Side-chain changes in a nanobody designed against a HicA family toxin

The target was a type II toxin-antitoxin system HicA family toxin from Mucilaginibacter.

Target sequence: MLTLTTHTLEKLEMLLKTSGYRVRYEKGNFKTGACLLQSSKMIVVNKFSNLESRIQSLVELLRELEIDHKQLDEKQIAFLHQLKQTNLQL

Starting nanobody, numbered sequentially rather than by an antibody scheme: QVQLVEYGGGSVQAGGYLRLSCVASGSTFNILLTGWYRQAPGKERELVASIFSDGEIIYADSVKGRFTISRDNAKNTVYLQMNSLKPEDTAVYYCAAIQLDGYVTEYWGQGTQVTVSS

Computed backbone of the complex, before any changes:
Amino acid sequence: MLTLTTHTLEKLEMLLKTSGYRVRYEKGNFKTGACLLQSSKMIVVNKFSNLESRIQSLVELLRELEIDHKQLDEKQIAFLHQLKQTNLQL
Amino acid sequence: QVQLVEYGGGSVQAGGYLRLSCVASGSTFNILLTGWYRQAPGKERELVASIFSDGEIIYADSVKGRFTISRDNAKNTVYLQMNSLKPEDTAVYYCAAIQLDGYVTEYWGQGTQVTVSS
């Protein structure tokens, strides 16, 4: 079970950033999502979303995206595997 | 749907200049960014410059001080002024945009060739 804290959000963001994604917060009416722009990968987070929604969205994206492990440390790899387990609940 | 069309490509000598235009049409609301990307033969497509809806601008290091991105919202057009061109700038230049309308959606133009001869 993930703790719904700013620390958890920061860990999720760092996992994405270390794997090569830029993370950008934007206002608007849209679901948090990814765009690839070829090798310039970006996650666009809805700035109007609350902490819980941001965490849920980044977990869902991390489960769906192909994540490059080359630059991840052991703790980040373990965290990623925890997130990819079936039946994890937020 | 957003449609992007690039204009202004061509051939110039090294040290020359070109101005590219990217004209957007269709449902052009809620565009987060419009940017220029380029692809040289045998290389991956790379960012050249982008301009965000809030006015933030990003340049690739290889073009800083030589290229200038700008926007005319009344014409739904983004420009790339390319000065002090080098043979290394030879590529197909693509316009791309990200729209935030329900989803994060990316659109691409078909590209325009820029050739810089020594």
């Amino acid at each position: 079970m993930l703790t719904l804290t700013t620390h958890t959000l920061e860990k999720l963001e760092m996992l994405l950033k270390t794997s090569g994604y830029r993370v950008r917060y934007e206002k608007g009416n849209f679901k948090t999502g990814a765009c690839l722009l070829q090798s310039s990968k970006m996650i666009v987070v809805n700035k109007f979303s609350n902490l819980e929604s941001r965490i849920q969205s980044l977990v869902e994206l991390l489960r769906e995206l192909e994540i490059d492990h080359k630059q991840l440390d052991e703790k980040q790899i373990a965290f990623l595997h925890q997130l990819k387990q079936t039946n994890l609940q937020l | 749907q957003v449609q992007l069309v690039e204009y202004g490509g061509g051939s110039v000598q090294a040290g020359g200049y070109l101005r590219l235009s990217c004209v957007a049409s269709g449902s052009t609301f809620n565009i987060l960014l419009t940017g220029w990307y380029r692809q040289a033969p045998g290389k991956e497509r790379e960012l050249v410059a982008s301009i965000f809806s809030d006015g933030e601008i990003i340049y690739a290091d290889s073009v800083k001080g030589r290229f200038t991105i700008s926007r005319d919202n009344a014409k739904n057009t983004v420009y790339l002024q390319m000065n002090s061109l080098k043979p290394e700038d030879t590529a197909v230049y693509y316009c791309a945009a990200i729209q935030l309308d329900g989803y994060v959606t990316e659109y691409w133009g078909q590209g325009t060739q820029v050739t810089v001869s020594s």

All structures and outcomes described here were computed predictions, and none was measured experimentally.

Trial 1. The binder changes Glu56Trp and Ile98Trp were predicted to be severely damaging relative to the parent, here the starting design. In CDR2, Glu56 had formed a salt bridge with target Arg24, while Ile98 in CDR3 had rested against target Cys35 and Leu37. The variant could not be placed reliably on the target. Loss of the charge pair and crowding by the large indole rings were both plausible causes, and neither change was kept.

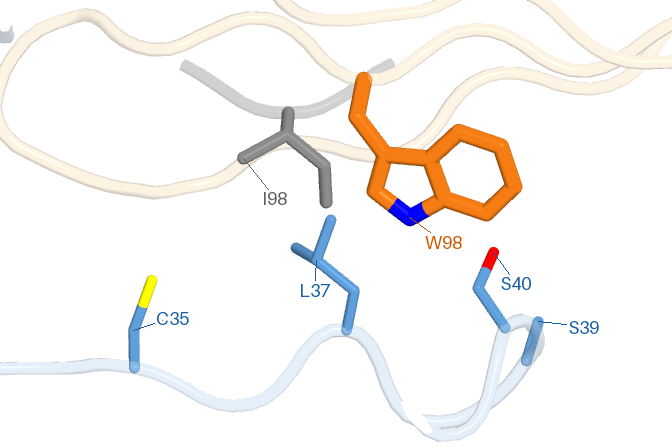
Binder change Ile98Trp, with the old side chain in gray, the new one in orange, and target Cys35, Leu37, Ser39 and Ser40 in blue. Only one of the repeated predictions is pictured each time, with dashes for its possible hydrogen bonds; a bond that most other predictions lack is treated as absent in the text.

Trial 2. With Tyr103Trp and Val104Tyr, predicted affinity was much lower than for the parent. Binder Tyr103 had only grazed target Phe30 and Lys31, whereas Val104 had nestled among target Phe30, Gly33, Cys35 and Val44. No dependable complex emerged, but a site that suited a compact valine may have had no room for tyrosine.

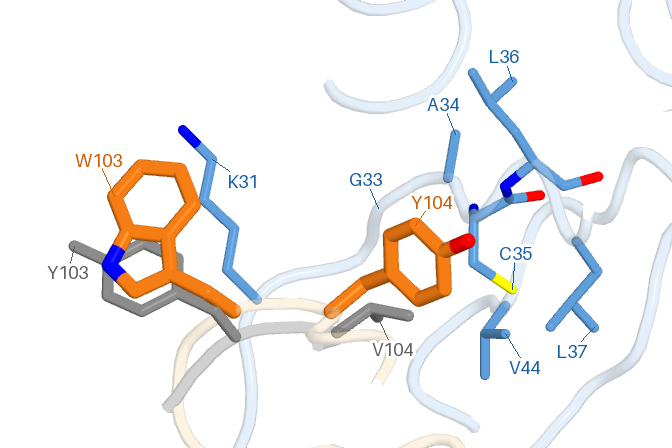
Val104Tyr and Tyr103Trp laid onto the parent's pose, with target Lys31, Gly33, Cys35 and Val44 among the residues drawn.

Trial 3. Gly102Lys and Glu106Leu were predicted to be tolerated, leaving the design about level with the parent, which was retained. Binder Lys102 preserved the glycine's main-chain hydrogen bonds to the backbone of target Asn29 and Lys31. Leu106 gave up the glutamate's hydrogen bonds to the backbone of target Leu36 and Leu37, but lay against target Cys35 and Leu37, while binder Val104 lost its contact with Cys35. The new nonpolar contact may have roughly offset these losses.

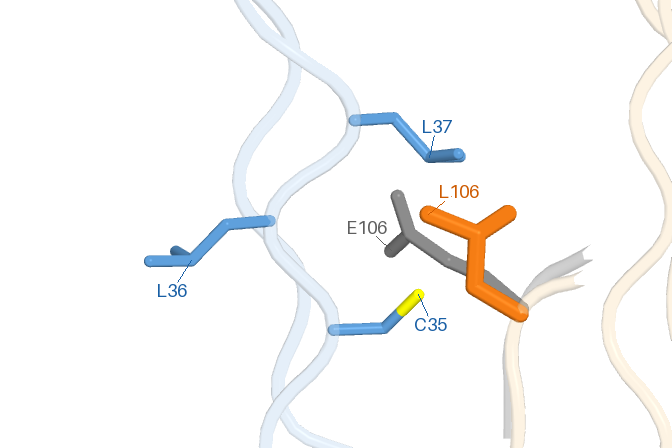
Glu106Leu beside target Cys35, Leu36 and Leu37.

Trial 4. Asp54Pro together with Ile98Pro lowered predicted affinity sharply. The changes removed the carboxylate that had paired with target Arg24 and the isoleucine that had covered target Cys35 and Leu37. Because proline also restricts the backbone and lacks an amide hydrogen, either binder loop may have been distorted, although the modelled arrangement was too uncertain to show this.

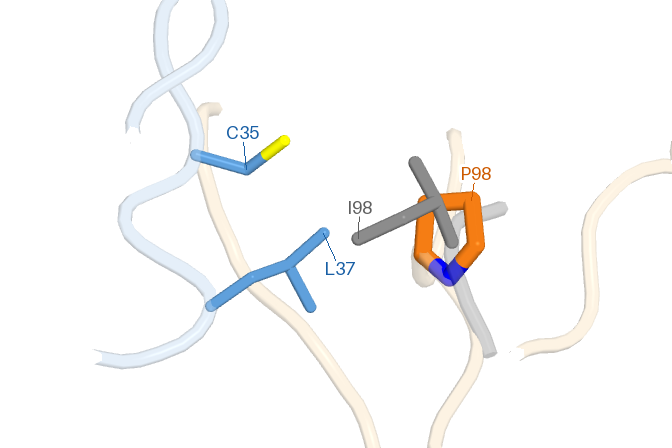
Ile98Pro superimposed on the parent's pose, near target Cys35 and Leu37.

Trial 5. The combination of Leu32Gly, Phe52Leu and Ile98Phe was predicted to be highly damaging. In the parent, Leu32 of CDR1 had contacted target Glu26 and Val44, Phe52 had lain against target Arg24, and Ile98 had met target Cys35 and Leu37. The variant had no convincing binding geometry. It lost bulk at the first two positions and gained it at the third, and any of these could have spoiled the fit.

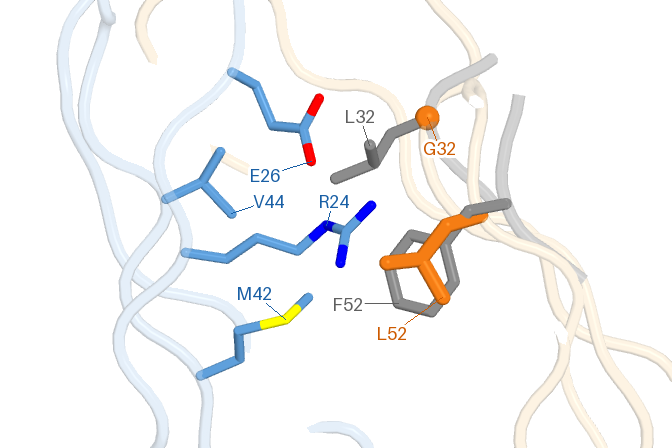
Phe52Leu and Leu32Gly laid onto the parent's pose, with target Arg24, Glu26, Met42 and Val44.

Trial 6. Predicted affinity was lower with Phe52Leu and Ile98Leu. Binder Leu52 still reached target Arg24, and Leu98 still met target Cys35 and Leu37, but binder Val104 no longer rested on Cys35. Since both positions stayed hydrophobic, the result suggested that shape mattered too, whether that of the flat ring or of the β-branched isoleucine.

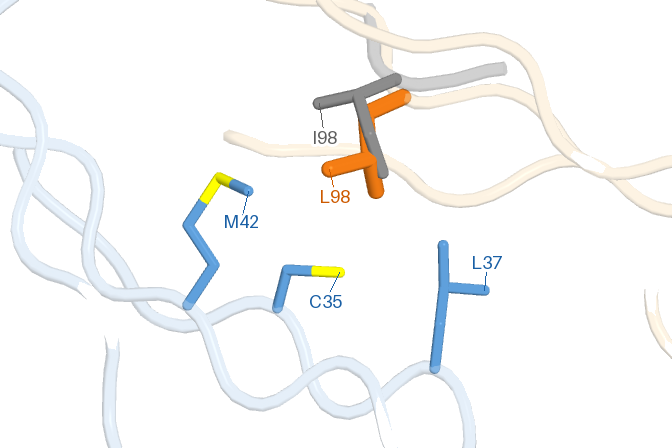
Ile98Leu with target Cys35, Leu37 and Met42.

Trial 7. Ile98Ala and Glu106Val were predicted to be advantageous, and the variant became the parent. Binder Ala98 only brushed target Cys35, and Val106 stayed against target Leu37 without the glutamate's hydrogen bonds to the target backbone. These diminished contacts did not explain the gain. Removing a charge from beside a nonpolar patch may have reduced the cost of shedding water, but neither change was tested alone.

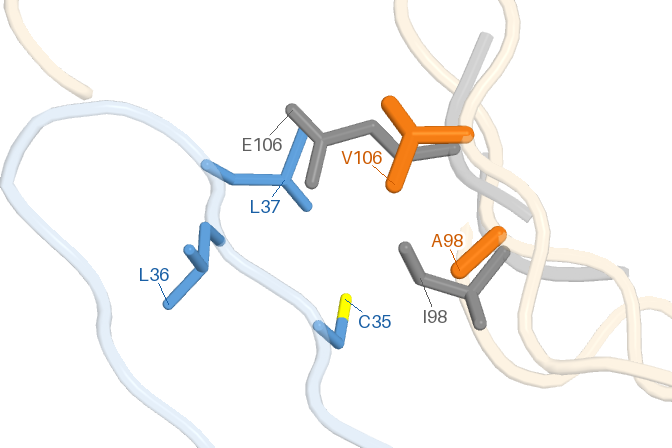
Glu106Val and Ile98Ala alongside target Cys35, Leu36 and Leu37.

Trial 8. Phe52Gly and Tyr103Arg gave a far lower predicted affinity than the new parent. Binder Phe52 had spanned target Arg24 and Met42, and Tyr103 had leaned on target Lys31. The variant's position was unresolved, but glycine would be expected to leave a gap where the ring had been, and arginine could have been repelled by the target lysine.

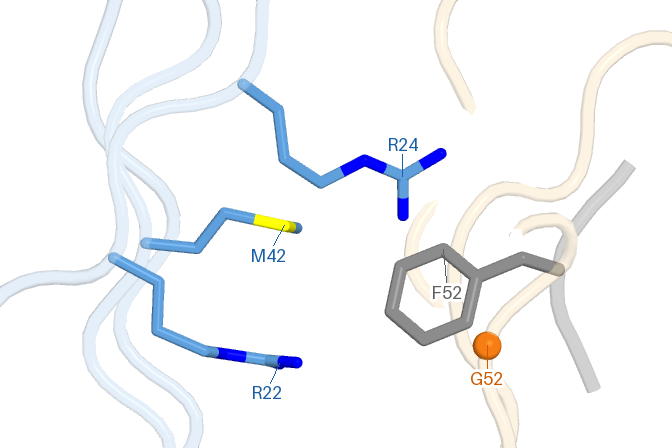
Phe52Gly opposite target Arg22, Arg24 and Met42.

Trial 9. Together, Tyr103Phe, Val104Thr and Val106Trp were predicted to be strongly damaging, and no credible complex was obtained. Threonine resembles valine in shape, but would have brought a hydroxyl into the largely nonpolar site formed by target Phe30, Gly33, Cys35 and Val44. Tryptophan may also have been too large beside target Leu37. Phe103 retained the ring that had met target Lys31, though its effect could not be separated from the others.

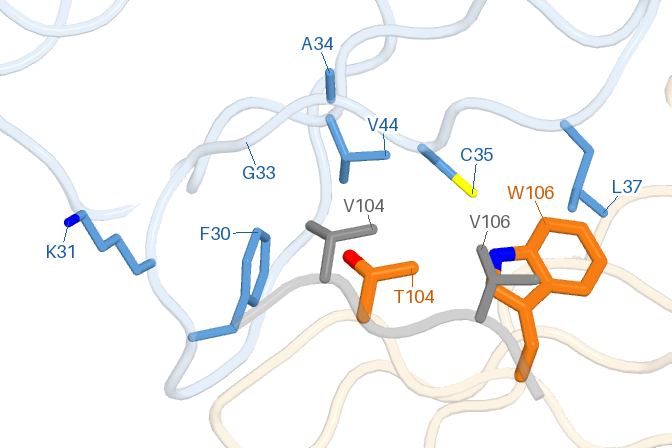
Val104Thr and Val106Trp amid target residues including Phe30, Gly33, Cys35, Leu37 and Val44.

Trial 10. Leu32Phe, Phe52Pro and Tyr103Arg produced a steep fall in predicted affinity. They enlarged the side chain facing target Glu26 and Val44, removed the ring lying over target Arg24 and Met42, and put a positive charge at the position next to target Lys31. The binding mode was left undefined. As in trial 8, Arg103 accompanied the loss of binder Phe52, so neither could be blamed alone.

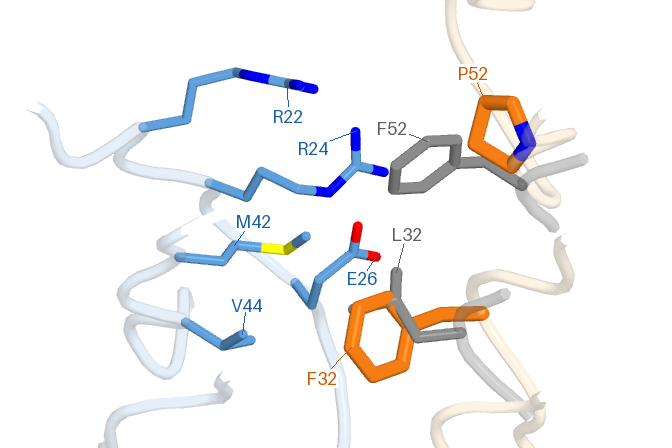
Leu32Phe and Phe52Pro with target Arg22, Arg24, Glu26, Met42 and Val44.

Trial 11. Asp54Gln with Asp101Val was predicted to be damaging. Neutral Gln54 made no lasting contact in place of the salt bridge to target Arg24, whereas Val101, like the aspartate, merely skimmed target Asn29 and Phe30. Binder Leu33 also lost its contact with target Leu37, and binder Glu56 its salt bridge with target Arg22. Weaker pairing with the target arginines seemed the likeliest explanation.

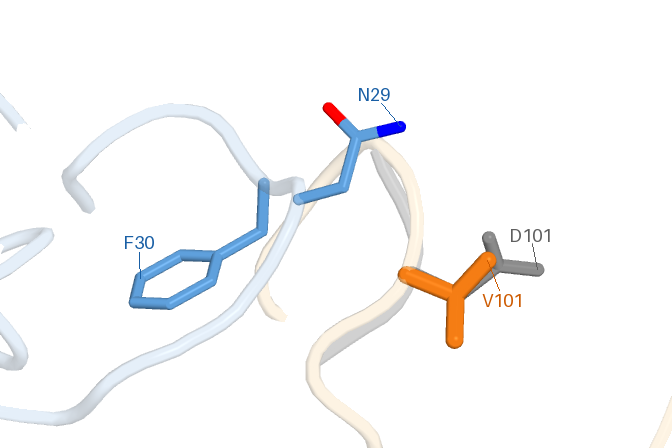
Asp101Val next to target Asn29 and Phe30.

Trial 12. For Phe52Ile and Leu100Ile, predicted affinity was much lower. Binder Leu100 had fitted against target Glu26, Phe30 and Val44, and Phe52 against target Arg24 and Met42. Isoleucine branches closer to the backbone than either residue and may have filled these sites poorly, although there was no trustworthy structure in which to check.

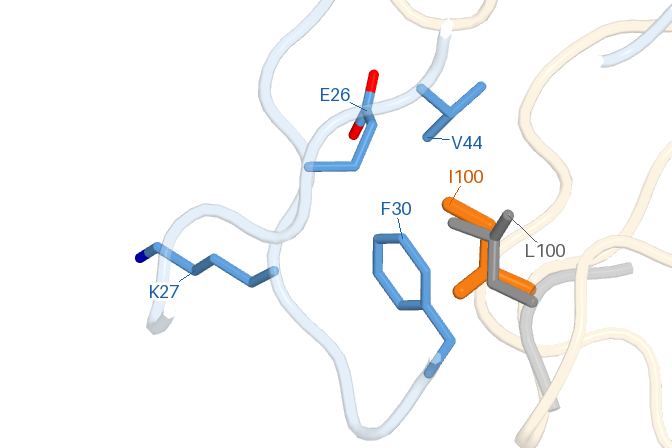
Leu100Ile among target Glu26, Lys27, Phe30 and Val44.

Trial 13. The pair Leu100Val and Asp101Gln was predicted to be very damaging, and left the nanobody without a well-defined placement. Binder Asp101 had been only marginally in contact with target Asn29 and Phe30, so suspicion fell on the shorter valine, which may not have reached across target Glu26, Phe30 and Val44. This was consistent with a preference for leucine's shape in trial 12.

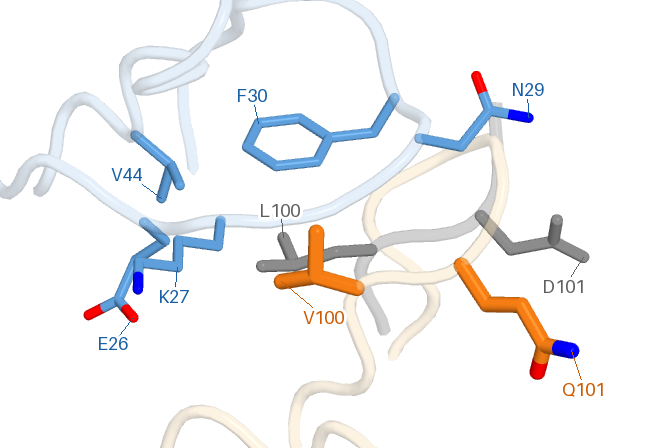
Leu100Val and Asp101Gln with target Glu26, Lys27, Asn29, Phe30 and Val44.

Trial 14. Introducing Leu33Asp and Glu56His lowered predicted affinity greatly. Binder Leu33 had touched target Leu37, and Glu56 had formed salt bridges with target Arg22 and Arg24. Although the new contacts could not be established, both changes appeared chemically mismatched: one put a charge beside a target leucine, and the other withdrew a negative charge from the arginines.

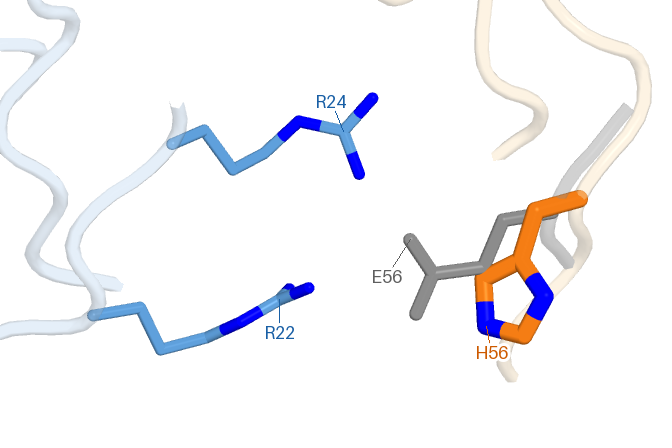
Glu56His overlaid on the parent's pose, facing target Arg22 and Arg24.

Trial 15. With Ile58Glu and Asp101Tyr, predicted affinity was higher, and both were carried forward. Binder Ile58 had scarcely reached target Arg22, but Glu58 formed a salt bridge with it, extending the acidic face of CDR2. Tyr101 remained at the fringe of target Asn29 and Phe30. The new charge pair offered the more evident explanation, though a contribution from the tyrosine could not be excluded.

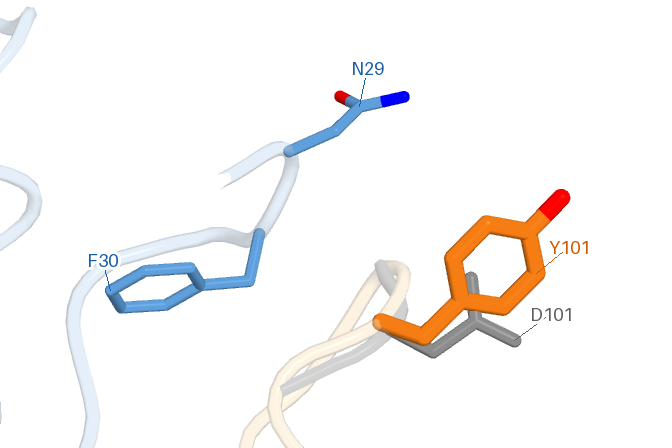
Asp101Tyr beside target Asn29 and Phe30.

Trial 16. Leu33Tyr, Ala98Ile and Gln99Arg were predicted to be advantageous, and all three entered the parent. Binder Tyr33 lay against target Met42, where the leucine had contacted target Leu37. The restored Ile98 engaged target Cys35, Leu37 and Met42, and binder Val106 gained a contact with Cys35, while Arg99 had no persistent partner on the target. Fuller coverage of this hydrophobic patch probably helped, which suggested that alanine had not been the source of the gain in trial 7.

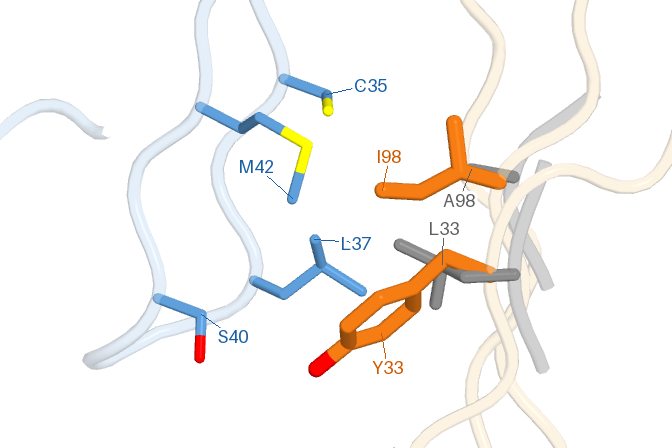
Ala98Ile and Leu33Tyr with target Cys35, Leu37, Ser40 and Met42.

Trial 17. Ala96Phe and Gly102Leu were predicted to be severely damaging. The contacts did not account for this: binder Phe96 pressed on target Leu37, which alanine had hardly reached, and Leu102 kept the main-chain hydrogen bonds to target Asn29 and Lys31. Binder Tyr37 even gained a hydrogen bond to the backbone of target Leu37. Strain from the added bulk was possible, although trial 3 had shown that position 102 could accept a long side chain.

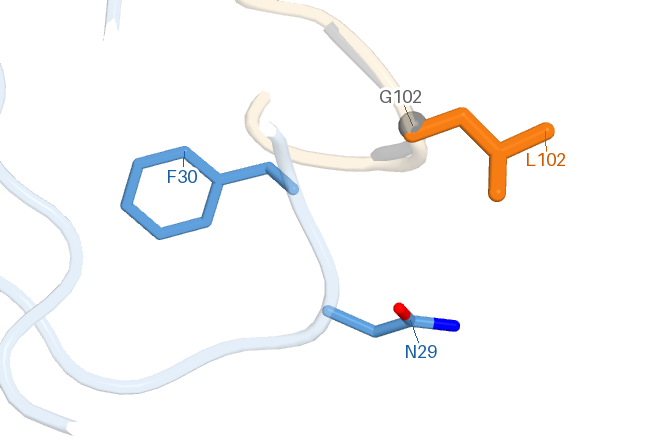
Gly102Leu near target Asn29 and Phe30.

Trial 18. Leu32Pro and Asp54Glu gave a lower predicted affinity and were not kept. Binder Pro32 lost the leucine's contact with target Val44 and only grazed target Glu26. Instead of pairing with target Arg24, the longer Glu54 sat close to the like charge of Glu26. Poorer packing and repulsion may thus have outweighed a new contact between binder Tyr33 and target Leu37.

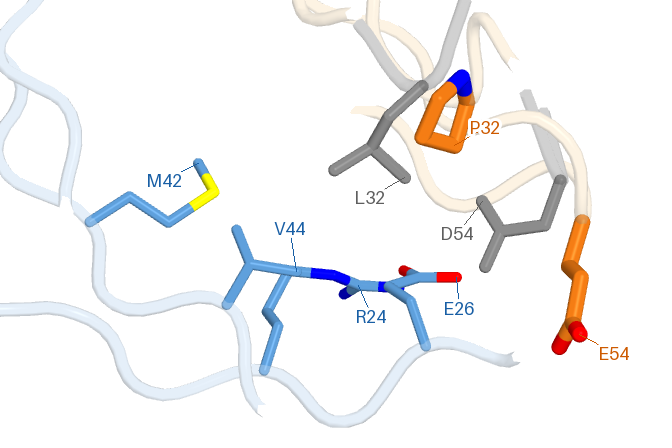
Leu32Pro and Asp54Glu with target Arg24, Glu26, Met42 and Val44.

The best design overall came from trial 16, with a confidently modelled interface and a far higher predicted affinity than the start. It carried Leu33Tyr, Ile58Glu, Gln99Arg, Asp101Tyr and Glu106Val, position 98 having returned to isoleucine.

Final sequence: QVQLVEYGGGSVQAGGYLRLSCVASGSTFNILYTGWYRQAPGKERELVASIFSDGEIEYADSVKGRFTISRDNAKNTVYLQMNSLKPEDTAVYYCAAIRLYGYVTVYWGQGTQVTVSS

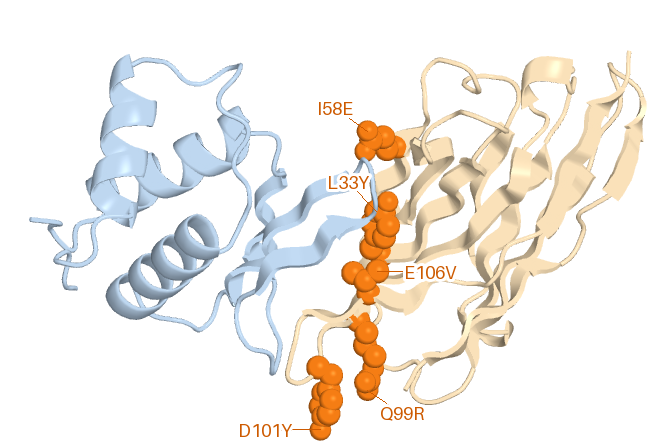
The whole final complex, with the target in pale blue, the binder in pale orange and the side chains that differ from the start as orange spheres.

Against this target, the predictions favored closely fitted nonpolar side chains over target Phe30, Cys35, Leu37, Met42 and Val44. On the binder, these were isoleucine at 98, leucine at 32 and 100, and compact valines at 104 and 106, supported by the rings of Tyr33, Tyr37 and Trp108. Binder position 102 contributed through backbone hydrogen bonds to target Asn29 and Lys31. Opposite target Arg22 and Arg24, the predictions favored an aromatic Phe52 and an acidic CDR2, with the short Asp54 alongside Glu56 and Glu58.

Because changes were always made in groups, preferences at single positions remained inferences. With that caution, the predictions disfavored designs with aromatic bulk at binder positions 96, 98, 104 or 106, β-branching at 100, a polar group at 104, a charge at 33, or proline at contact positions. They likewise disfavored replacing Leu32 or Phe52, removing the CDR2 acids, or lengthening the acid at 54 toward target Glu26.